Mutating a minibinder against VasD

The target is the type VI secretion system protein VasD, from Enterobacterales.

Target sequence: MPQNRQIDLRLNATANLNASASGVAQPVKMCVVELNREGWLPPGLYQGRTCSDISTGGEVIRVTSFIMTPLETRKYQHEVPYEEERWLVVAAEFQSPGVGNGLIQLKSEARKDFNPVILIDGNHMSLLNITKP

Starting binder sequence: SKLQKELIKAIEELFKKFPKVFSKKFQKELLDEVKKGYIYKAFFKYNDEAVKIRSLAVKEAMHKVFQLFVKLIEEQN

Modelled complex:
Amino acid sequence: MPQNRQIDLRLNATANLNASASGVAQPVKMCVVELNREGWLPPGLYQGRTCSDISTGGEVIRVTSFIMTPLETRKYQHEVPYEEERWLVVAAEFQSPGVGNGLIQLKSEARKDFNPVILIDGNHMSLLNITKP
Amino acid sequence: SKLQKELIKAIEELFKKFPKVFSKKFQKELLDEVKKGYIYKAFFKYNDEAVKIRSLAVKEAMHKVFQLFVKLIEEQN
């Protein structure tokens, strides 16, 4: 009987989400890309179209796109085979990109659930250091 | 700890300000878990509840509680 494990990615936006130099928060286009290998980069990364024209197939297992708004909380939930590693690229098309270009890569190890929490503030994403007690 | 007490107070104030937004079951379970020190379990329960919220006023209040949760978790790590 095949076993599955959970990927539960939680995204939390601050009041300052995607703020310009003027300081006005704005919605931002985001995507979560599930992959079967490390090191994949979106084809539009260097053109600021990080979440555009991503096709499933080959290394790209799943693409989920959405508009994130200030103070929003979202959950990406997906079951994957217990024995398989996965990589997630979480990307945001920030209007004023900084170092890192609005992209974070996460590894989801085989044989355990994966519960990353990302905070999105200004033009930056960070993985929160939430560990089991 | 001081942060744990601060978090409990902030959660109680949230529930008092928005008494009809959160089920009684959620309110009781969340406070019980935080008081018993199950901060990791309580955080994920709280964060999942926030997914359902559409009101800006409730989101603003919940984000302040979220920040306290994160601070407390970082203190324990």

All structures and binding effects here are inferred by computation, not observed experimentally.

1. Q: What do the binder mutations N47T, A50G and V70I do to the predicted strength of the complex? A: They weaken it greatly. On binder helix 3, Thr47 loses asparagine's hydrogen bond to target Asn12, and Gly50, lacking a methyl group, only grazes target Thr73. On helix 4, Ile70 still meets target Leu128. Lost contacts and a helix-loosening glycine may both contribute. The starting design remains the current lead.

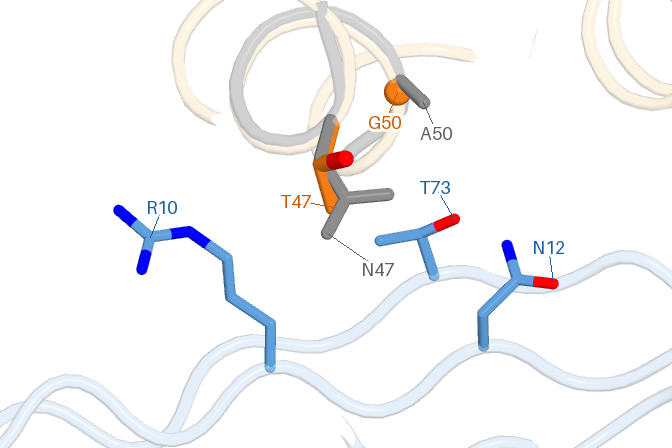
N47T and A50G near target Arg10, Asn12 and Thr73, with old side chains gray, new ones orange and target residues blue. These views use one predicted model apiece and draw its polar contacts as dashes; the description keeps to bonds found in a majority of the models.

2. Q: Do D48S, K59Y and F66I make the modelled association less stable? A: Yes, far less, and no reliable binding arrangement emerges. Serine cannot reproduce the salt bridges from Asp48 to target Arg10 and Lys75, a plausible cause. However, Lys59, against target Leu71, and Phe66, against target Asn12 and Leu119, change too.

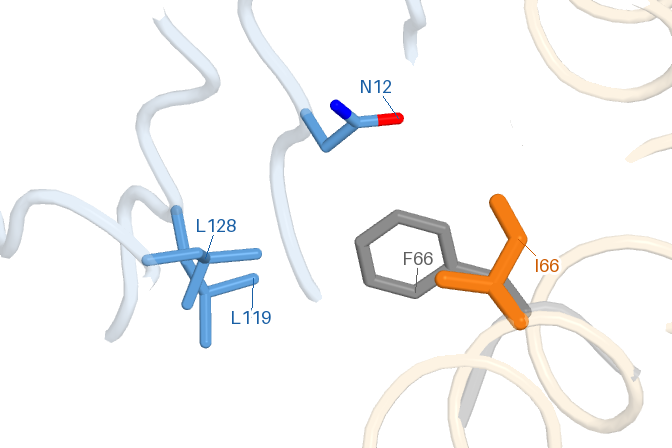
F66I overlaid on the earlier design's pose, with target Asn12, Leu119 and Leu128.

3. Q: After Y40N, N47D and Q67I, is the binder predicted to bind more or less avidly? A: More avidly, it seems. On helix 3, Asn40 trades some of tyrosine's contact with the target's terminal loop for a hydrogen bond to the Thr131 backbone. Asp47 keeps the bond to target Asn12 and adds a salt bridge to Arg10. Neither residue at 67 makes lasting contact. The new polar interactions may explain the gain, and this mutant becomes the current lead.

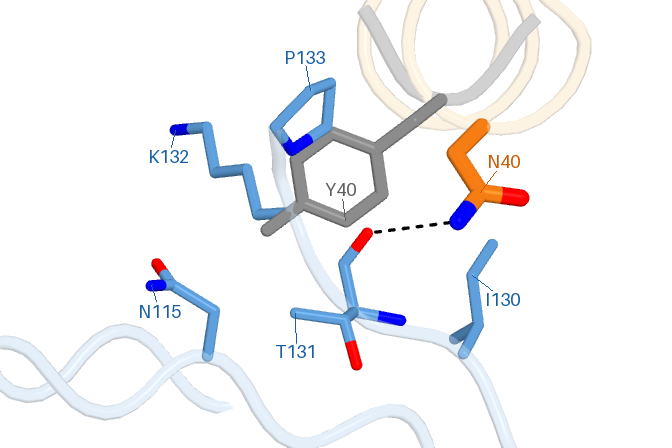
Y40N beside target Ile130, Thr131, Lys132 and Pro133.

4. Q: Characterise the predicted effect of F44W, D47F and F66L on binding. A: Highly unfavourable. Trp44 reaches further along the target's terminal loop and bonds to the Thr131 backbone, but Phe47 gives up the polar links to target Arg10 and Asn12. Leu66 loses target Leu119. The larger rings touch more of the target, yet may crowd helix 3 out of its best fit.

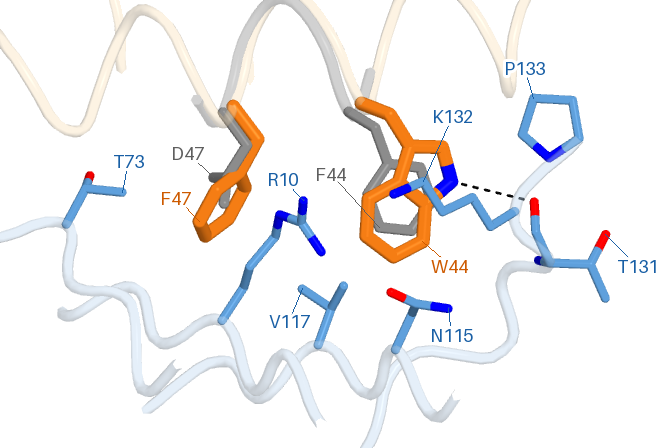
F44W and D47F among target Arg10, Thr73, Val117 and Thr131.

5. Q: Should the mutant with K2L, E60K and F66L be considered a predicted downgrade from the current lead? A: No, an upgrade. Position 2, on helix 1, stays outside the interface, and Lys60 retreats from target Leu71. Leu66 keeps target Asn12 but leaves Leu119, which binder Val70 now reaches, while binder His63 gains a hydrogen bond to the target's Ala15 backbone. The smaller leucine may let helix 4 settle differently. This becomes the current lead.

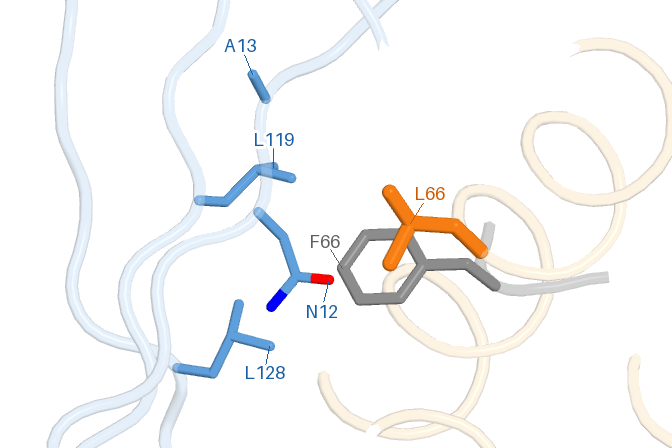
F66L near target Asn12, Ala13, Leu119 and Leu128.

6. Q: How is the computed thermodynamic favourability of binding affected by F43A, L66M and N77F? A: It drops sharply, leaving no dependable model of the complex. Alanine removes the ring covering target Val117 and Ile130, and phenylalanine at the binder's end lacks the amide suited to bonding with the target's Asn129 backbone. Either could matter, as could methionine replacing leucine beside target Asn12.

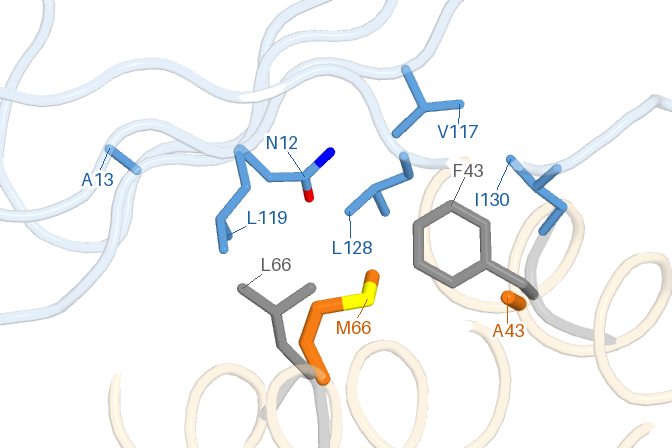
L66M and F43A superimposed on the earlier design's pose, with target Asn12, Val117 and Ile130.

7. Q: What do N40E, K60E and I67Q do to the predicted strength of the complex? A: Nothing notable. Glu40 preserves the bond to the target's Thr131 backbone, Glu60 regains target Leu71, and Gln67 drops a faint contact with target Thr14. Binder His63 loses target Ala15. Undoing the mutations at 60 and 67 suggests neither was essential. The current lead stays.

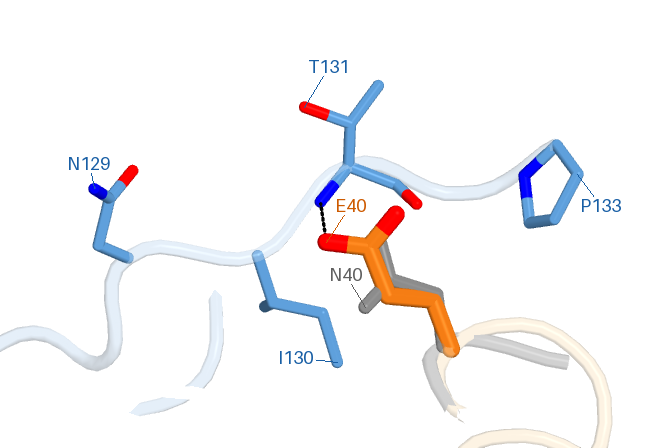
N40E beside target Ile130, Thr131 and Pro133.

8. Q: Do K41L, D47S and L66D make the modelled association less stable? A: Yes, drastically, with no trustworthy placement of the binder. Lys41 had rested against target Pro133, and Ser47 cannot form a salt bridge with target Arg10. Asp66 puts a charge where leucine met target Asn12, near hydrophobic Leu119, which is probably costly.

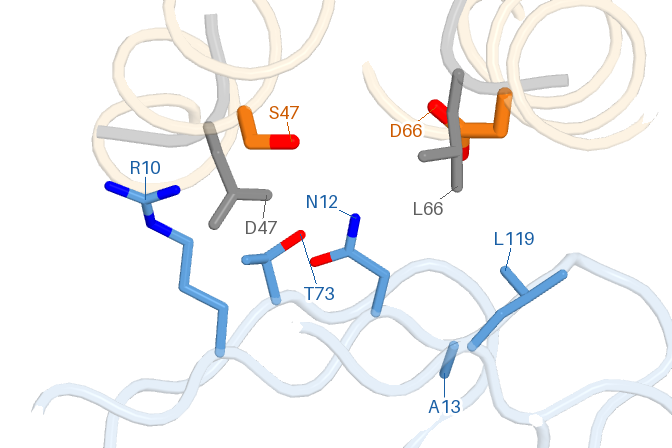
D47S and L66D with target Arg10, Asn12, Thr73 and Leu119.

9. Q: After A50S, V51S and H63Q, is the binder predicted to bind more or less avidly? A: Much less avidly, it seems. Ser50 hydrogen-bonds to target Thr73, Ser51 still touches it, and Gln63 retains histidine's contacts with target Thr14, Ala15 and Leu71. The contacts leave the loss unexplained, though serine is more polar and a poorer helix former than the residues it replaces.

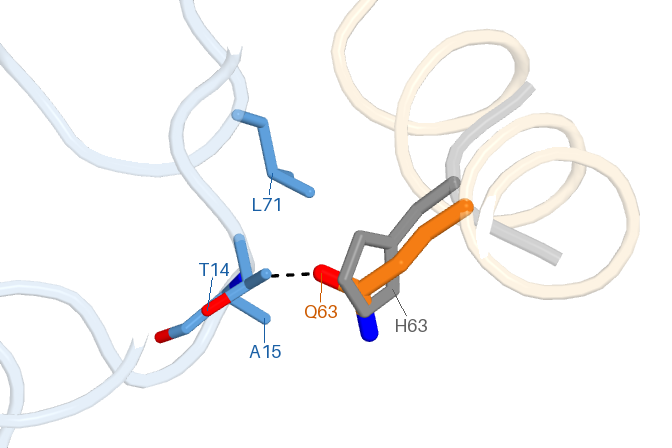
H63Q beside target Thr14, Ala15 and Leu71.

10. Q: Characterise the predicted effect of F44Y, A50Q and L56V on binding. A: Unfavourable. Tyr44 adds a hydrogen bond to the target's Asn115 backbone, and Gln50 adds one to target Asn12. Meanwhile Val56 loses a marginal contact with target Leu71, and binder His63 and Val70 release target Ala15 and Leu119. Extra bulk on helix 3 may unseat helix 4.

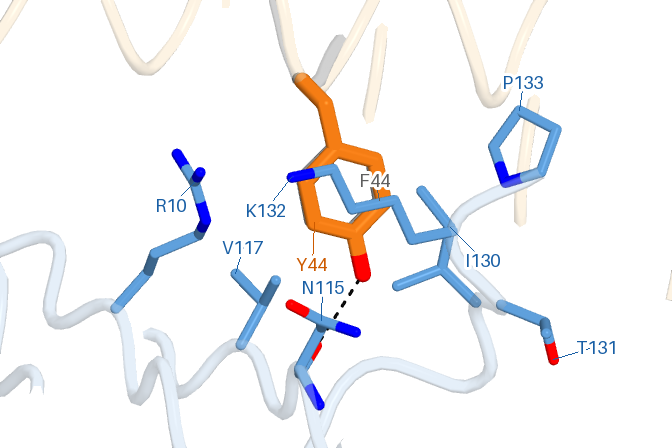
F44Y among target Arg10, Asn115, Val117 and Ile130.

11. Q: Should the mutant with F43M, A50I and V51L be considered a predicted downgrade? A: Yes, a severe one, and its position on the target is uncertain. Flexible methionine replaces the ring against target Val117 and Ile130, while both residues facing target Thr73 grow. All remain hydrophobic, so shape is the likelier problem.

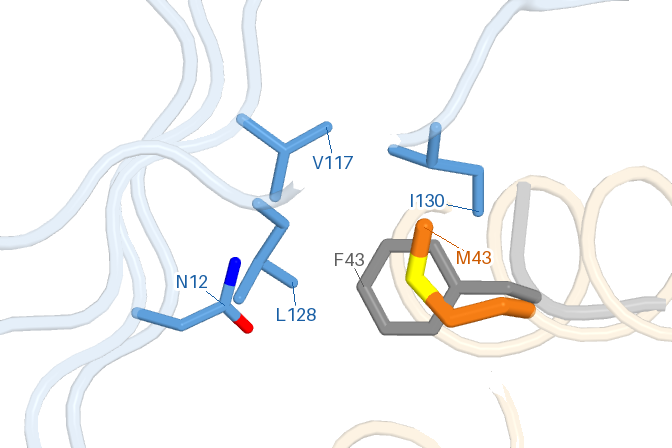
F43M laid over the earlier design's pose, with target Val117, Leu128 and Ile130.

12. Q: How is the computed favourability of binding affected by N40E, F44N and D47Q? A: It goes down steeply. Asn44 retains only target Arg10, abandoning phenylalanine's broad contact with Asn115, Val117 and the terminal loop. Gln47 bonds to target Asn12 but has no salt bridge, and Glu40 loses the bond to target Thr131. Since mutant 7 tolerated N40E, the missing ring is a strong suspect.

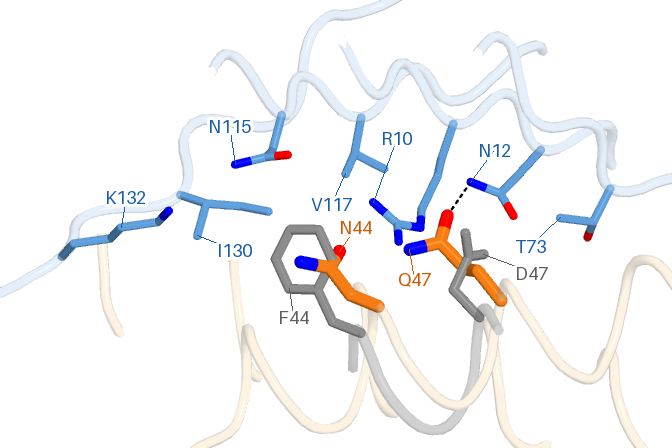
F44N and D47Q with target Arg10, Asn12, Val117 and Ile130.

13. Q: What do N40Y, D47N and L66F do to the predicted strength of the complex? A: They weaken it. Restoring these starting residues removes the bond to the target's Thr131 backbone and the salt bridge from position 47 to target Arg10. Phe66 regains target Leu119, but binder His63 loses target Ala15. This supports the earlier mutations as a group without singling one out.

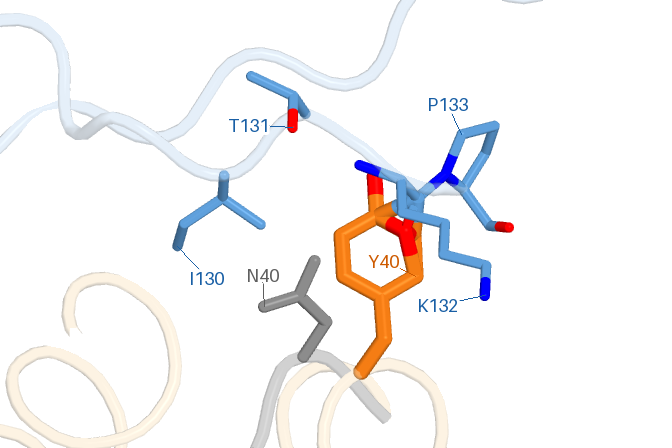
N40Y beside target Ile130, Thr131, Lys132 and Pro133.

14. Q: Do N40E, D47M and V51A make the modelled association less stable? A: No, stability is about the same. Glu40 keeps the bond to target Thr131, and Ala51 touches target Thr73 and Lys75. Met47 exchanges aspartate's polar bonds for contact with target Arg10, Thr73 and Val117, so nonpolar contact can apparently stand in for that salt bridge. The current lead is retained.

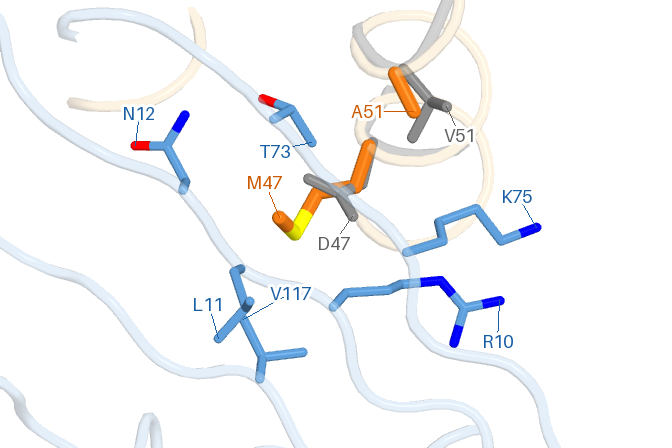
D47M and V51A near target Arg10, Thr73, Lys75 and Val117.

15. Q: After D48K, A50D and I67H, is the binder predicted to bind more or less avidly? A: Far less avidly, and no convincing complex forms. Lys48 would face positive target Arg10 and Lys75, probably turning attraction into repulsion. Asp50 brings a charge to the close contact with target Thr73, while His67 replaces a residue that only brushed target Thr14.

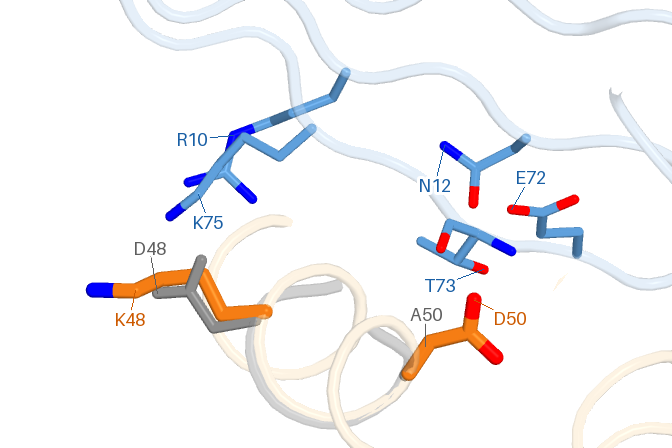
D48K and A50D overlaid on the earlier design's pose, with target Arg10, Thr73 and Lys75.

16. Q: Characterise the predicted effect of A50L, K59W and I67M on binding. A: Very unfavourable. Leu50 still meets target Thr73, Trp59 extends from target Leu71 to Glu72, and Met67 reaches target Leu119. However, binder Phe44 loses target Asn115, and His63 loses target Ala15. The added bulk may prop the surfaces apart.

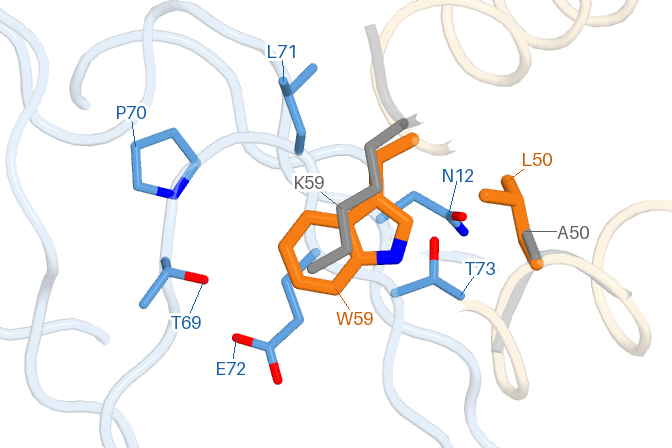
K59W and A50L beside target Leu71, Glu72 and Thr73.

17. Q: Should the mutant with F44Y, D47W and V51G be considered a predicted downgrade? A: Yes, a large one, with no credible bound structure. Tyr44 adds a hydroxyl near target Asn115, Trp47 replaces the polar links to target Arg10 and Asn12 with a big ring, and Gly51 removes a side chain facing target Thr73. Crowding and a floppier helix are plausible causes.

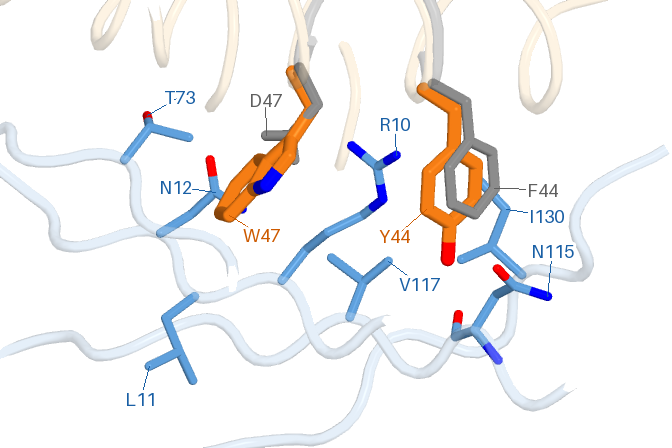
F44Y and D47W superimposed on the earlier design's pose, with target Arg10, Asn12 and Asn115.

18. Q: How is the computed favourability of binding affected by D48N, V70I and N77G? A: It goes down. Neutral Asn48 replaces the salt bridges to target Arg10 and Lys75 with a hydrogen bond to Arg10, and Gly77 loses the bond to the target's Asn129 backbone. Ile70 keeps valine's contacts, so the polar losses seem the likelier explanation.

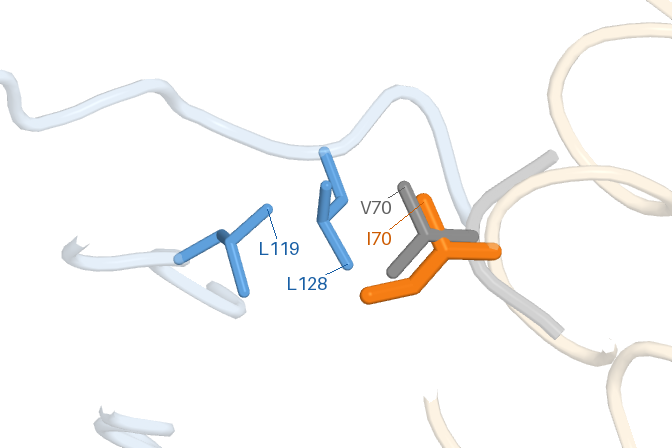
V70I beside target Leu119 and Leu128.

The best design overall is mutant 5, carrying K2L, Y40N, N47D, E60K, F66L and Q67I. It is predicted to bind far better than the starting design, with a confidently modelled interface.

Final binder sequence: SLLQKELIKAIEELFKKFPKVFSKKFQKELLDEVKKGYINKAFFKYDDEAVKIRSLAVKKAMHKVLILFVKLIEEQN

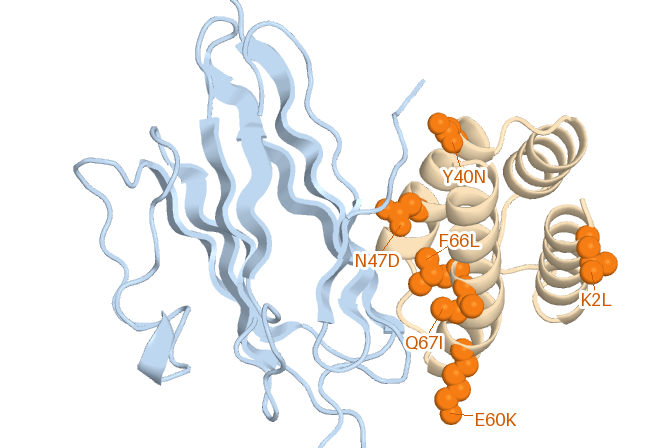
The whole final complex, with the target pale blue, the binder pale orange and side chains that differ from the start as orange spheres.

What does VasD want from a binder? The mutations came in groups, so preferences at single positions are inferences. On binder helix 3, the predictions favour phenylalanines at 43 and 44 over target Val117 and Ile130, and aspartate at 48 between target Arg10 and Lys75. Position 40 suits asparagine or glutamate bonding to the target's Thr131 backbone. Position 47 suits aspartate, with methionine tolerated. Against target Thr73, small nonpolar residues fare best: alanine at 50, and valine or alanine at 51.

On helix 4, they favour keeping Lys59 and His63 against target Leu71, Leu66 beside target Asn12, and Val70 and Ile73 against the patch formed by target Leu119, Leu128 and Ile130. Binder Asn77 adds a bond to the target's Asn129 backbone. The predictions argue against aromatic rings at 47, bulk at 50, glycine in helix 3, a charge at 66 and loss of the negative charge at 48. Extra contacts alone do not reliably improve predicted binding.